Designing a nanobody against a bacterial cupin domain-containing protein

Target, a bacterial cupin domain-containing protein: MDVKFFEFDKLPFEKVTDKVYRHYVWGEKIMLVYFKLEKGAIVPEHHHPNEQVTYILKGSVEVTTQGKKYVVKQGEVLILPANVPHRFEALEDCIDLDVFSPPRQDWLDGTDSYLKK

Starting nanobody, numbered sequentially like the target: QVQLQESGGGLVQPGGSLRLSCAASGRTDDIKPMGWFRQAPGKGREFVASINYAYGIIDYTDSVKGRFTISRDNAKNTMYLQMNNLKPEDTATYYCARSAAPLRRVRESKVDHWGQGTQVTVSS

The two are predicted to dock like this:
């Protein structure tokens, strides 16, 4: 496998939905995602087969999952196992660094589940 | 704003070769795939070939595998389609395309920029 080099912070943002922007890179087993969430952004409840690590670099998000709410603040991490449904709401302007394993195949194939909720 | 301009089309006999070029103006990102689609008269537009340069991912539709080669010259900001052993069924308007998102391969529904097209006619 060839080594890949990216200037991650210079990648262009994709607008995913209202107030939600992202850019990402992937390897064979891991995807790294930079999310920019404006205050009040909602990522509706969904699930995926990927394990997700959510690391908040700035701001705070409320994560609703398994009947519980977690307020994840700057410097804090939430790990979401595969197939666990979750909803995100940005409580303020946020930078959310997510790791997926395996990479989000629906994003890479352009068939993302956002359109199939 | 990115603009895409195809060139290199023309009339060729069966078994002949052509090389299409797609020059991009403005900034392009290596992580967003580019590709070629074609449309014959009275038919829908179909996928031909895709290249994600950053990841080295290249895909072709089955009917062109082994005959067509997609490539990209980053210094010239230009994508190419080398078409060898051309057949009458390859006759179409060929369009270059750029993906709106970083995908493995270009997907028609996710294209944000299209060229104007270049005609390829394969006839004896």
């Amino acid at each position: 496998m060839d080594v890949k080099f990216f200037e991650f912070d210079k990648l262009p943002f994709e607008k995913v939905t209202d107030k939600v922007y992202r850019h990402y890179v992937w390897g064979e087993k891991i995807m790294l995602v930079y999310f920019k969430l404006e205050k009040g952004a909602i990522v509706p409840e969904h699930h995926h087969p990927n394990e997700q690590v959510t690391y908040i670099l700035k701001g705070s998000v409320e994560v609703t999952t398994q009947g519980k709410k977690y307020v994840v603040k700057q410097g804090e991490v939430l790990i979401l196992p595969a197939n666990v449904p979750h909803r995100f709401e940005a409580l303020e302007d946020c930078i959310d660094l997510d790791v997926f394993s395996p990479p989000r195949q629906d994003w890479l194939d352009g068939t993302d589940s956002y359109l199939k909720k | 704003q990115v603009q895409l301009q195809e060139s290199g089309g023309g009339l060729v006999q069966p078994g002949g070769s052509l090389r299409l070029s797609c020059a991009a103006s403005g900034r392009t990102d290596d992580i967003k795939p580019m590709g070629w689609f074609r449309q014959a008269p009275g038919k829908g537009r179909e996928f031909v070939a895709s290249i994600n340069y950053a990841y080295g991912i290249i895909d072709y539709t089955d009917s062109v595998k082994g005959r067509f080669t997609i490539s990209r010259d980053n210094a010239k900001n230009t994508m190419y389609l080398q078409m060898n052993n051309l057949k009458p069924e390859d006759t179409a308007t060929y369009y270059c395309a750029r993906s709106a998102a970083p995908l493995r391969r270009v997907r028609e529904s996710k294209v944000d920029h299209w060229g104007q097209g270049t005609q390829v006619t394969v006839s004896s």

All structures and effects on binding here are computed predictions, not measurements.

Q: Binder Asp29 rests on target Pro12. Binder Ala54 touches target Phe6 and hydrogen-bonds through its backbone to target Lys4, which binder Gly56 grazes. What does D29R/A54L/G56F do?

A: Predicted binding is greatly reduced, and the starting design remains the baseline. No reliable complex emerges. The bulkier CDR2 side chains may crowd the target, but no single swap can be blamed.

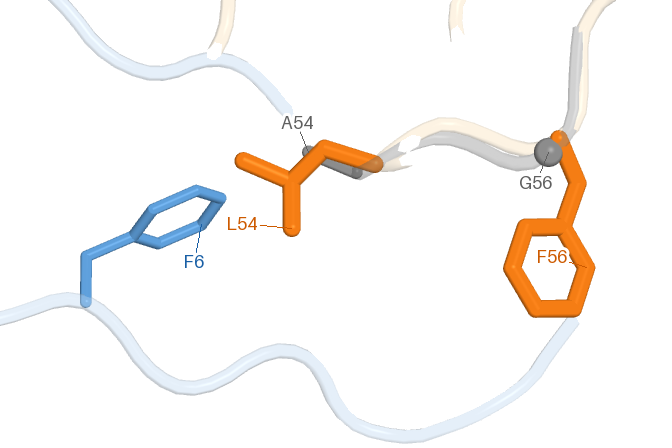
A54L/G56F near target Phe6, with old side chains gray, new ones orange and target residues blue. Only one of the repeated predictions is pictured each time, with dashes for its possible hydrogen bonds; the text goes by what most predictions agree on, which may be fewer bonds.

Q: Binder Ile31 contacts target Leu11 and Trp26, and binder Ala54 meets target Lys4 and Phe6. Binder Arg104 hydrogen-bonds to target Gln105, holds Leu108 and forms a salt bridge with Asp109. How does I31V/A54G/R104Y fare?

A: It is expected to be a weaker binder. Val31 shifts to target Phe6, which Gly54 no longer touches, while Tyr104 keeps the hydrogen bonds but loses the salt bridge. Lost packing and charge pairing may both contribute.

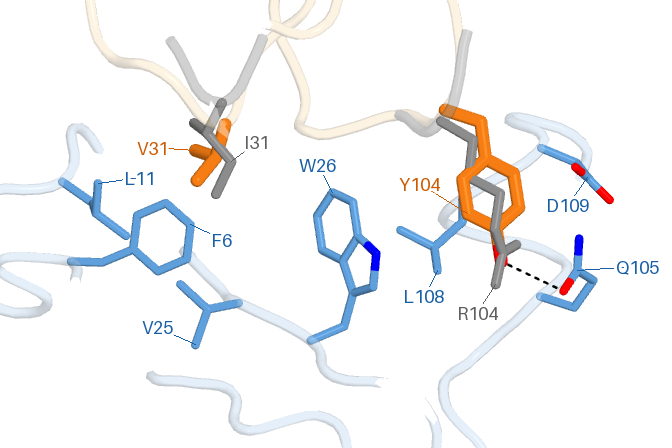
R104Y and I31V with target Phe6, Leu11, Trp26, Gln105 and Asp109.

Q: Binder Tyr55, in CDR2, lies against target Phe6 and Trp26 and hydrogen-bonds to the latter's backbone. What follows from Y55F?

A: Predicted binding is reduced. The ring keeps both partners and adds target Val25, but the hydrogen bond disappears, and binder Ile31 and Ala54 lose some packing. The hydroxyl probably anchors this loop.

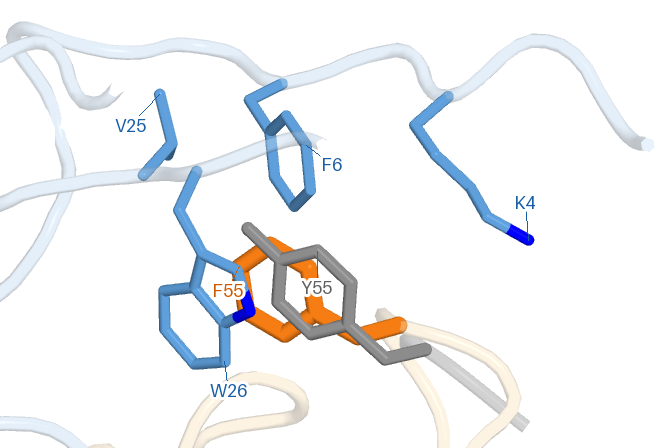
Y55F with target Phe6, Val25 and Trp26.

Q: In CDR3, binder Leu103 sits against target Leu108 and Gly110, while binder Arg107 skims target Asp109, Gly110 and Thr111. What about L103R/R107L?

A: Predicted binding is essentially unchanged, and the baseline stays. Arg103 still touches target Leu108 and bonds to the Trp107 backbone, while Leu107 remains peripheral. Arginine's long carbon stem may stand in for leucine.

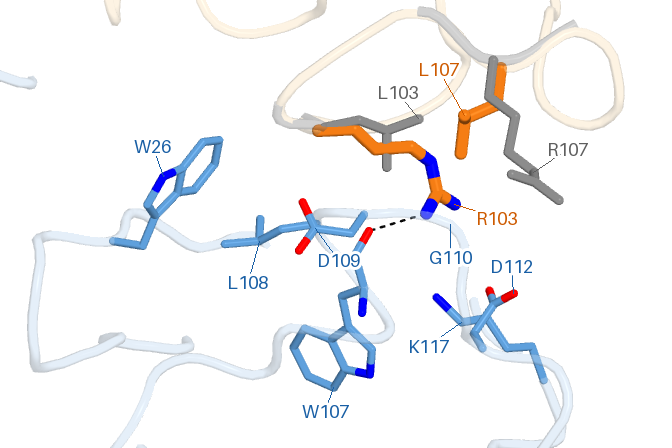
L103R/R107L with target Trp107, Leu108, Asp109 and Gly110.

Q: Binder Tyr55 engages target Phe6 and Trp26, whereas binder Arg105 has no lasting contact. What does Y55R/R105L do?

A: This candidate is expected to be a much weaker binder and cannot be placed with confidence. Losing tyrosine's fit against the aromatic patch is a plausible cause, though the swaps are not separated.

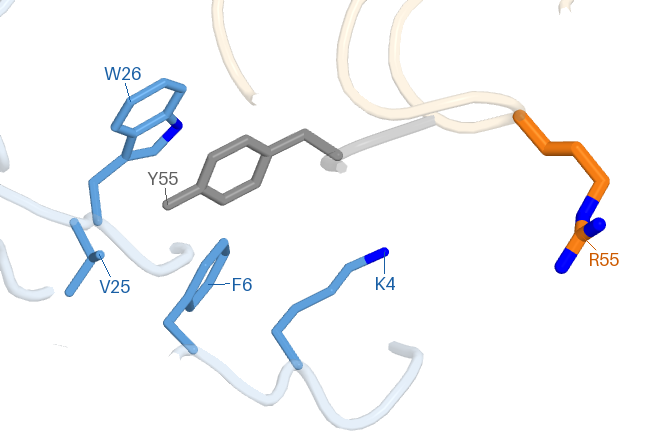
Y55R laid onto the earlier design's pose, beside target Phe6 and Trp26.

Q: Binder Leu103 contacts target Leu108 and Gly110. How does L103M compare?

A: Predicted binding is improved, making this the new baseline. Met103 retains only target Leu108, and binder Tyr55 gains contact with target Met1. Flexible methionine may let the nanobody settle better, although the contacts do not clearly explain the gain.

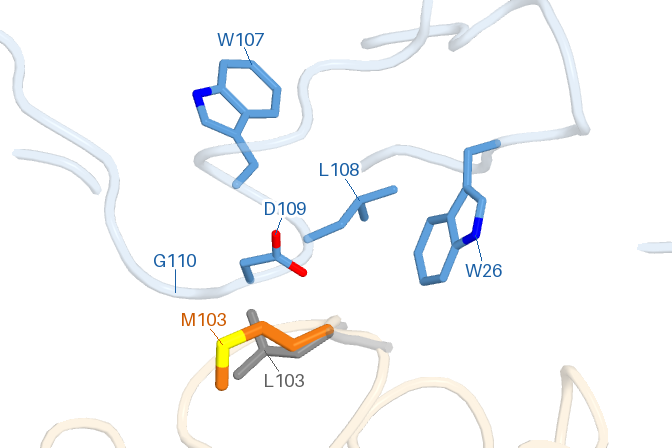
L103M with target Trp26, Leu108 and Gly110.

Q: Binder Asp29, in CDR1, leans on target Pro12. What happens with D29P?

A: Predicted binding is about the same, and the swap is not kept. Pro29 makes the same contact, suggesting that it needs no negative charge.

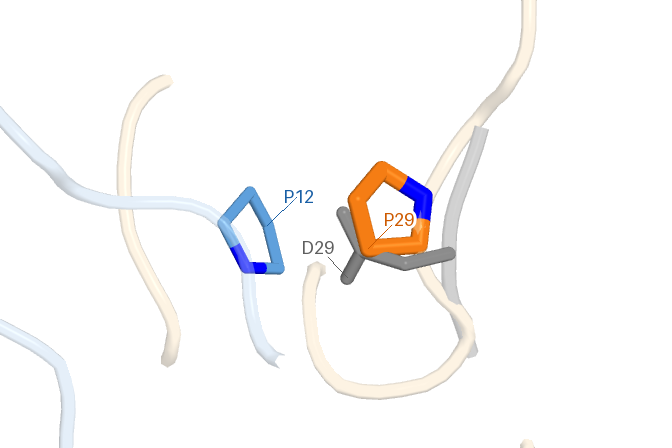
D29P beside target Pro12.

Q: Binder Lys32 grazes target Pro12. Binder Pro102 touches target Tyr24 and Trp26, with its backbone bonded to Tyr24. What does K32Y/P102Q do?

A: Predicted binding hardly changes, so the baseline holds. Tyr32 settles on target Pro12, and Gln102 adds a hydrogen bond to the target's Tyr24 backbone but leaves Trp26. Packing lost at binder Ile31, Ala54 and Tyr55 may offset the gains.

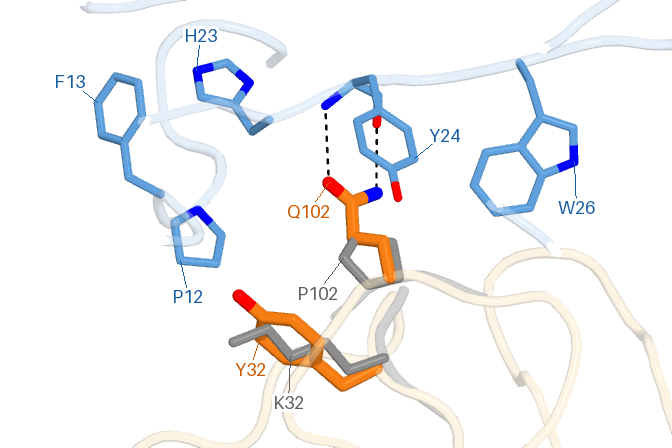
K32Y/P102Q with target Pro12, Tyr24 and Trp26.

Q: Binder Lys32 and Asn52 lightly touch target Pro12 and Trp26, respectively, and binder Pro102 meets target Tyr24 and Trp26. How does K32Y/N52H/P102Q fare?

A: It is expected to bind about as well as the baseline and is not kept. His52 rests against target Trp26, Tyr32 bonds to the target's Pro12 backbone, and Gln102 bonds to target Glu14 and Tyr24. Binder Ile31, Met103 and Lys110 lose contacts, perhaps cancelling the benefit.

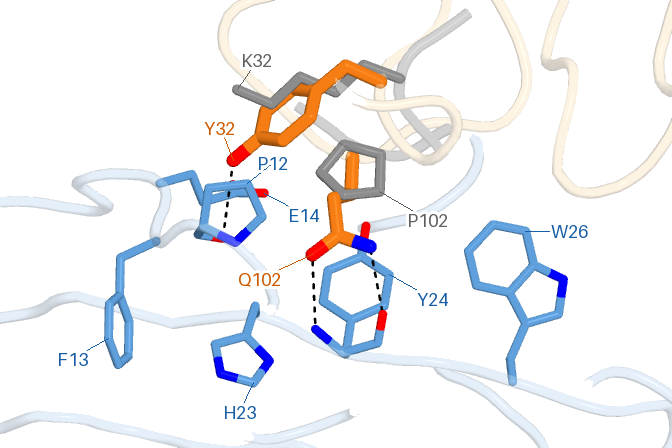
The K32Y and P102Q swaps with target Pro12, Glu14, His23 and Tyr24.

Q: With Met103 in place, binder Tyr55 touches target Met1, Phe6 and Trp26 and bonds to the Trp26 backbone. What does Y55F do here?

A: Predicted binding is sharply reduced. Phe55 contacts target Phe6, Val25 and Trp26 but loses Met1 and the hydrogen bond, and binder Arg107 slips off target Gly110. Again, a ring alone seems insufficient.

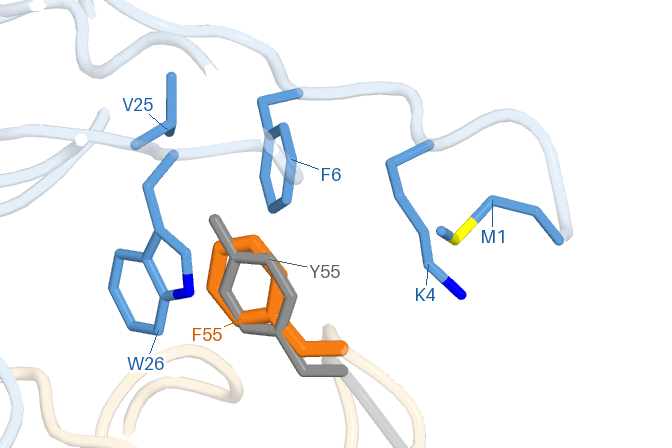
Y55F with target Met1, Phe6, Val25 and Trp26.

Q: Binder Tyr55 occupies the patch around target Trp26, binder Arg104 pairs with target Asp109, and binder Arg107 rests on target Gly110. What follows from Y55D/R104G/R107N?

A: A far weaker binder is expected, with no dependable docking arrangement. Removing aromatic packing and a salt bridge together probably undermines both CDR2 and CDR3.

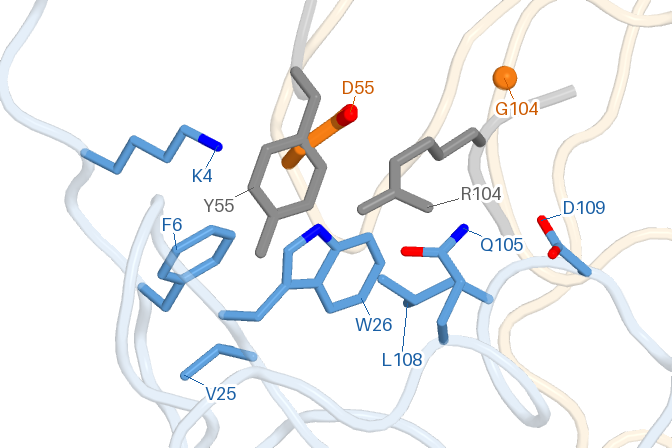
Y55D/R104G with target Phe6, Trp26, Gln105 and Asp109.

Q: Binder Asp29, Tyr55 and Arg107 contact the target at Pro12, the Trp26 patch and Gly110, respectively. What about D29E/Y55K/R107H?

A: Predicted binding is greatly reduced, and the nanobody's placement is uncertain. Lysine likely suits the nonpolar patch poorly, though the other swaps may contribute.

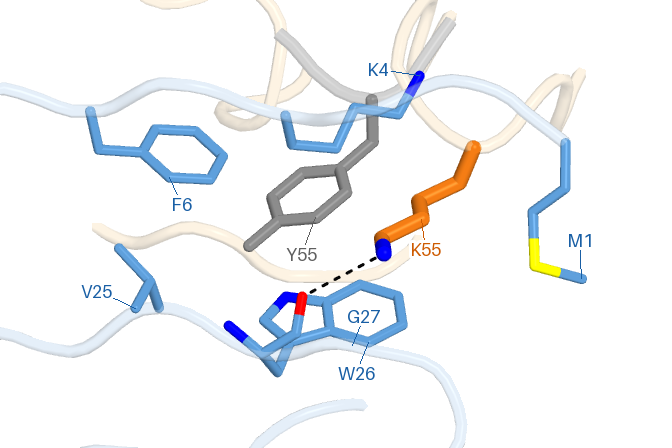
Y55K with target Met1, Lys4, Phe6 and Trp26.

Q: Binder Tyr55 spans target Met1, Phe6 and Trp26, while binder Ala101 brushes target Glu14 and Tyr24. How does Y55V/A101H compare?

A: It is expected to be a much weaker binder. Val55 touches target Lys4 and Trp26 but loses Met1, Phe6 and the hydrogen bond. His101 bonds to target Glu14 and reaches Leu115, apparently without compensating.

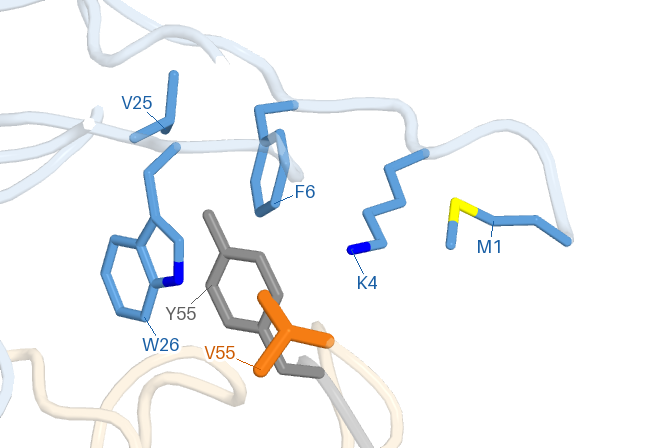
Y55V with target Lys4, Phe6 and Trp26.

Q: Binder Lys32 skims target Pro12, binder Ala101 skims target Glu14 and Tyr24, and binder Pro102 lies on target Tyr24 and Trp26. What does K32Y/A101G/P102Q do?

A: Predicted binding is improved, and this candidate becomes the baseline. Tyr32 meets target Pro12, Gln102 hydrogen-bonds to target Glu14 and Tyr24, and binder Ile31 moves from target Trp26 to Leu11 and Pro12. Since K32Y/P102Q alone is neutral, A101G makes the difference in this combination. Glycine scarcely touches the target, so it may help by freeing the loop's backbone.

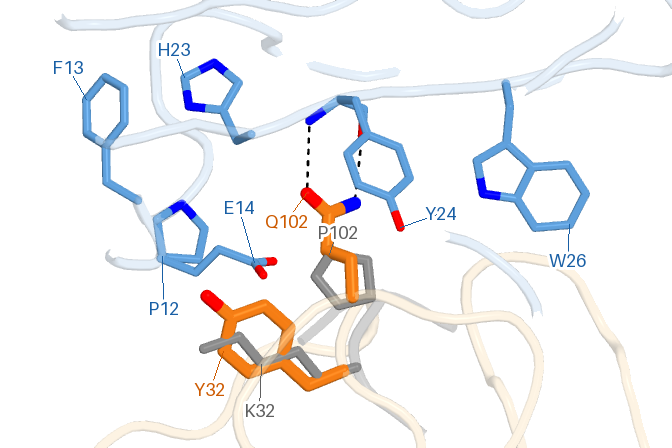
K32Y and P102Q with target Pro12, Glu14, Tyr24 and Trp26.

Q: Neither binder Asn52 nor binder Ala100 now has a consistent target contact. What happens with N52H/A100G?

A: This is expected to be a stronger binder, and both swaps join the baseline. His52 lies against target Trp26, Gly100 grazes target Glu14, and binder Ala54 regains target Phe6. Ring packing and loop flexibility may cooperate, but N52H brings no evident gain in its earlier setting, and neither swap is isolated here.

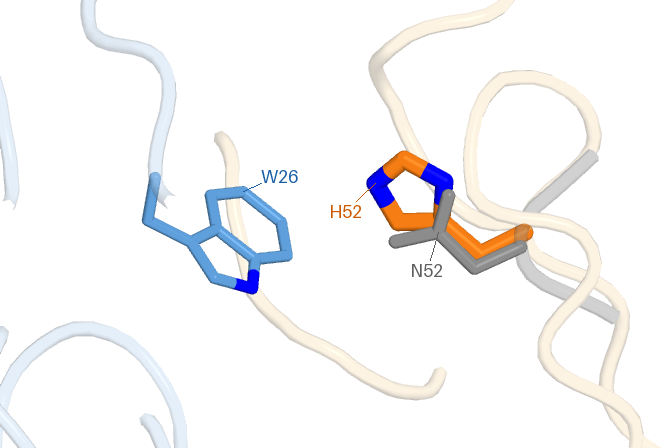
N52H beside target Trp26.

Q: Binder Tyr55 now touches target Met1, Lys4, Phe6 and Trp26, and binder Arg104 still holds target Gln105, Leu108 and Asp109. How does Y55E/R104I fare?

A: Predicted binding is severely reduced, with no trustworthy complex to inspect. Glutamate probably mismatches the aromatic patch, and isoleucine cannot supply a salt bridge.

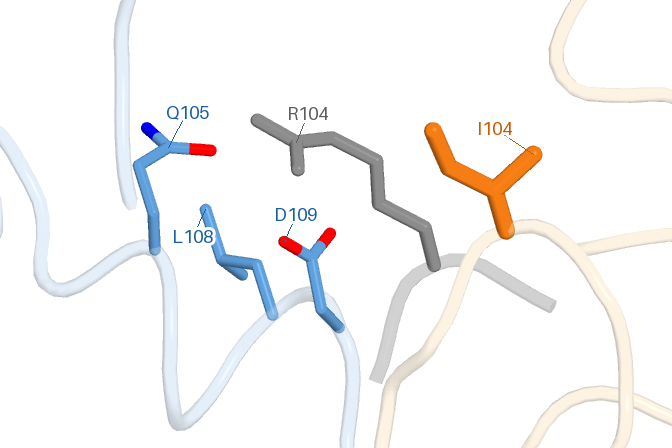
R104I laid onto the earlier design's pose, with target Gln105, Leu108 and Asp109.

Q: Binder Gln102 bonds through its backbone to target Glu14 and Tyr24, and through its side chain to the Tyr24 backbone. What does Q102I do?

A: A much weaker binder is expected. Ile102 keeps its backbone bonds and touches target His23, Tyr24 and Trp26, but the side-chain bond vanishes and binder Ile31 loses target Leu11. Proline manages without that bond, so the now more flexible loop may depend on it, or may accommodate branched isoleucine poorly.

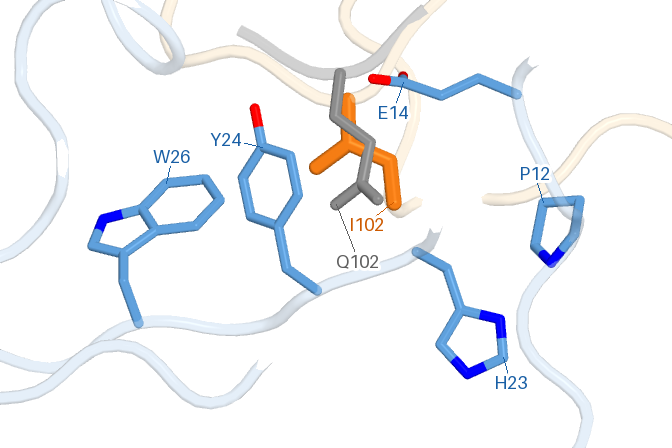
Q102I with target Glu14, His23, Tyr24 and Trp26.

The best design carries K32Y/N52H/A100G/A101G/P102Q/L103M and is expected to be a much stronger binder than the starting nanobody, with a confidently modelled interface.

Final sequence: QVQLQESGGGLVQPGGSLRLSCAASGRTDDIYPMGWFRQAPGKGREFVASIHYAYGIIDYTDSVKGRFTISRDNAKNTMYLQMNNLKPEDTATYYCARSGGQMRRVRESKVDHWGQGTQVTVSS

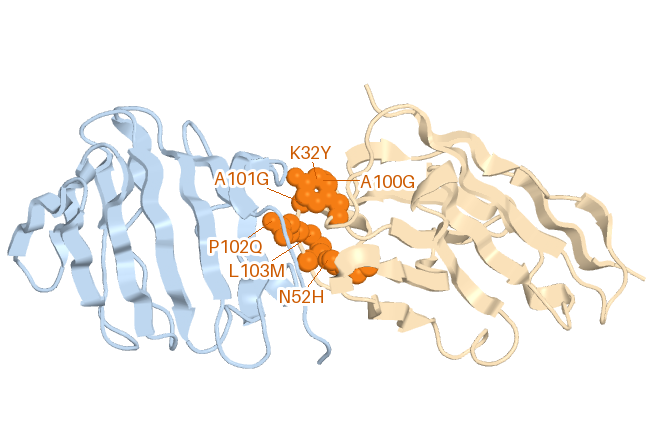
The final complex, with the target pale blue, the binder pale orange and side chains that differ from the start as orange spheres.

Against this target, the predictions favor tyrosine at binder position 55, with its ring against target Phe6 and Trp26 and its hydroxyl bonded to the Trp26 backbone. They also favor glutamine at binder position 102, bonding to target Tyr24, preceded by glycines at 100 and 101 and followed by methionine at 103. Those three neighbors seem to help indirectly. Binder Arg104 supplies a positive charge for target Asp109 and appears worth keeping, although it is never swapped alone. Binder Ile31 and Tyr32 offer nonpolar surface around target Leu11 and Pro12, and binder His52 adds a ring beside target Trp26.

The predictions argue against replacing binder Tyr55, even with phenylalanine, and against isoleucine at 102. Less certainly, they disfavor removing the charge at binder position 104 or adding bulk at 54 and 56.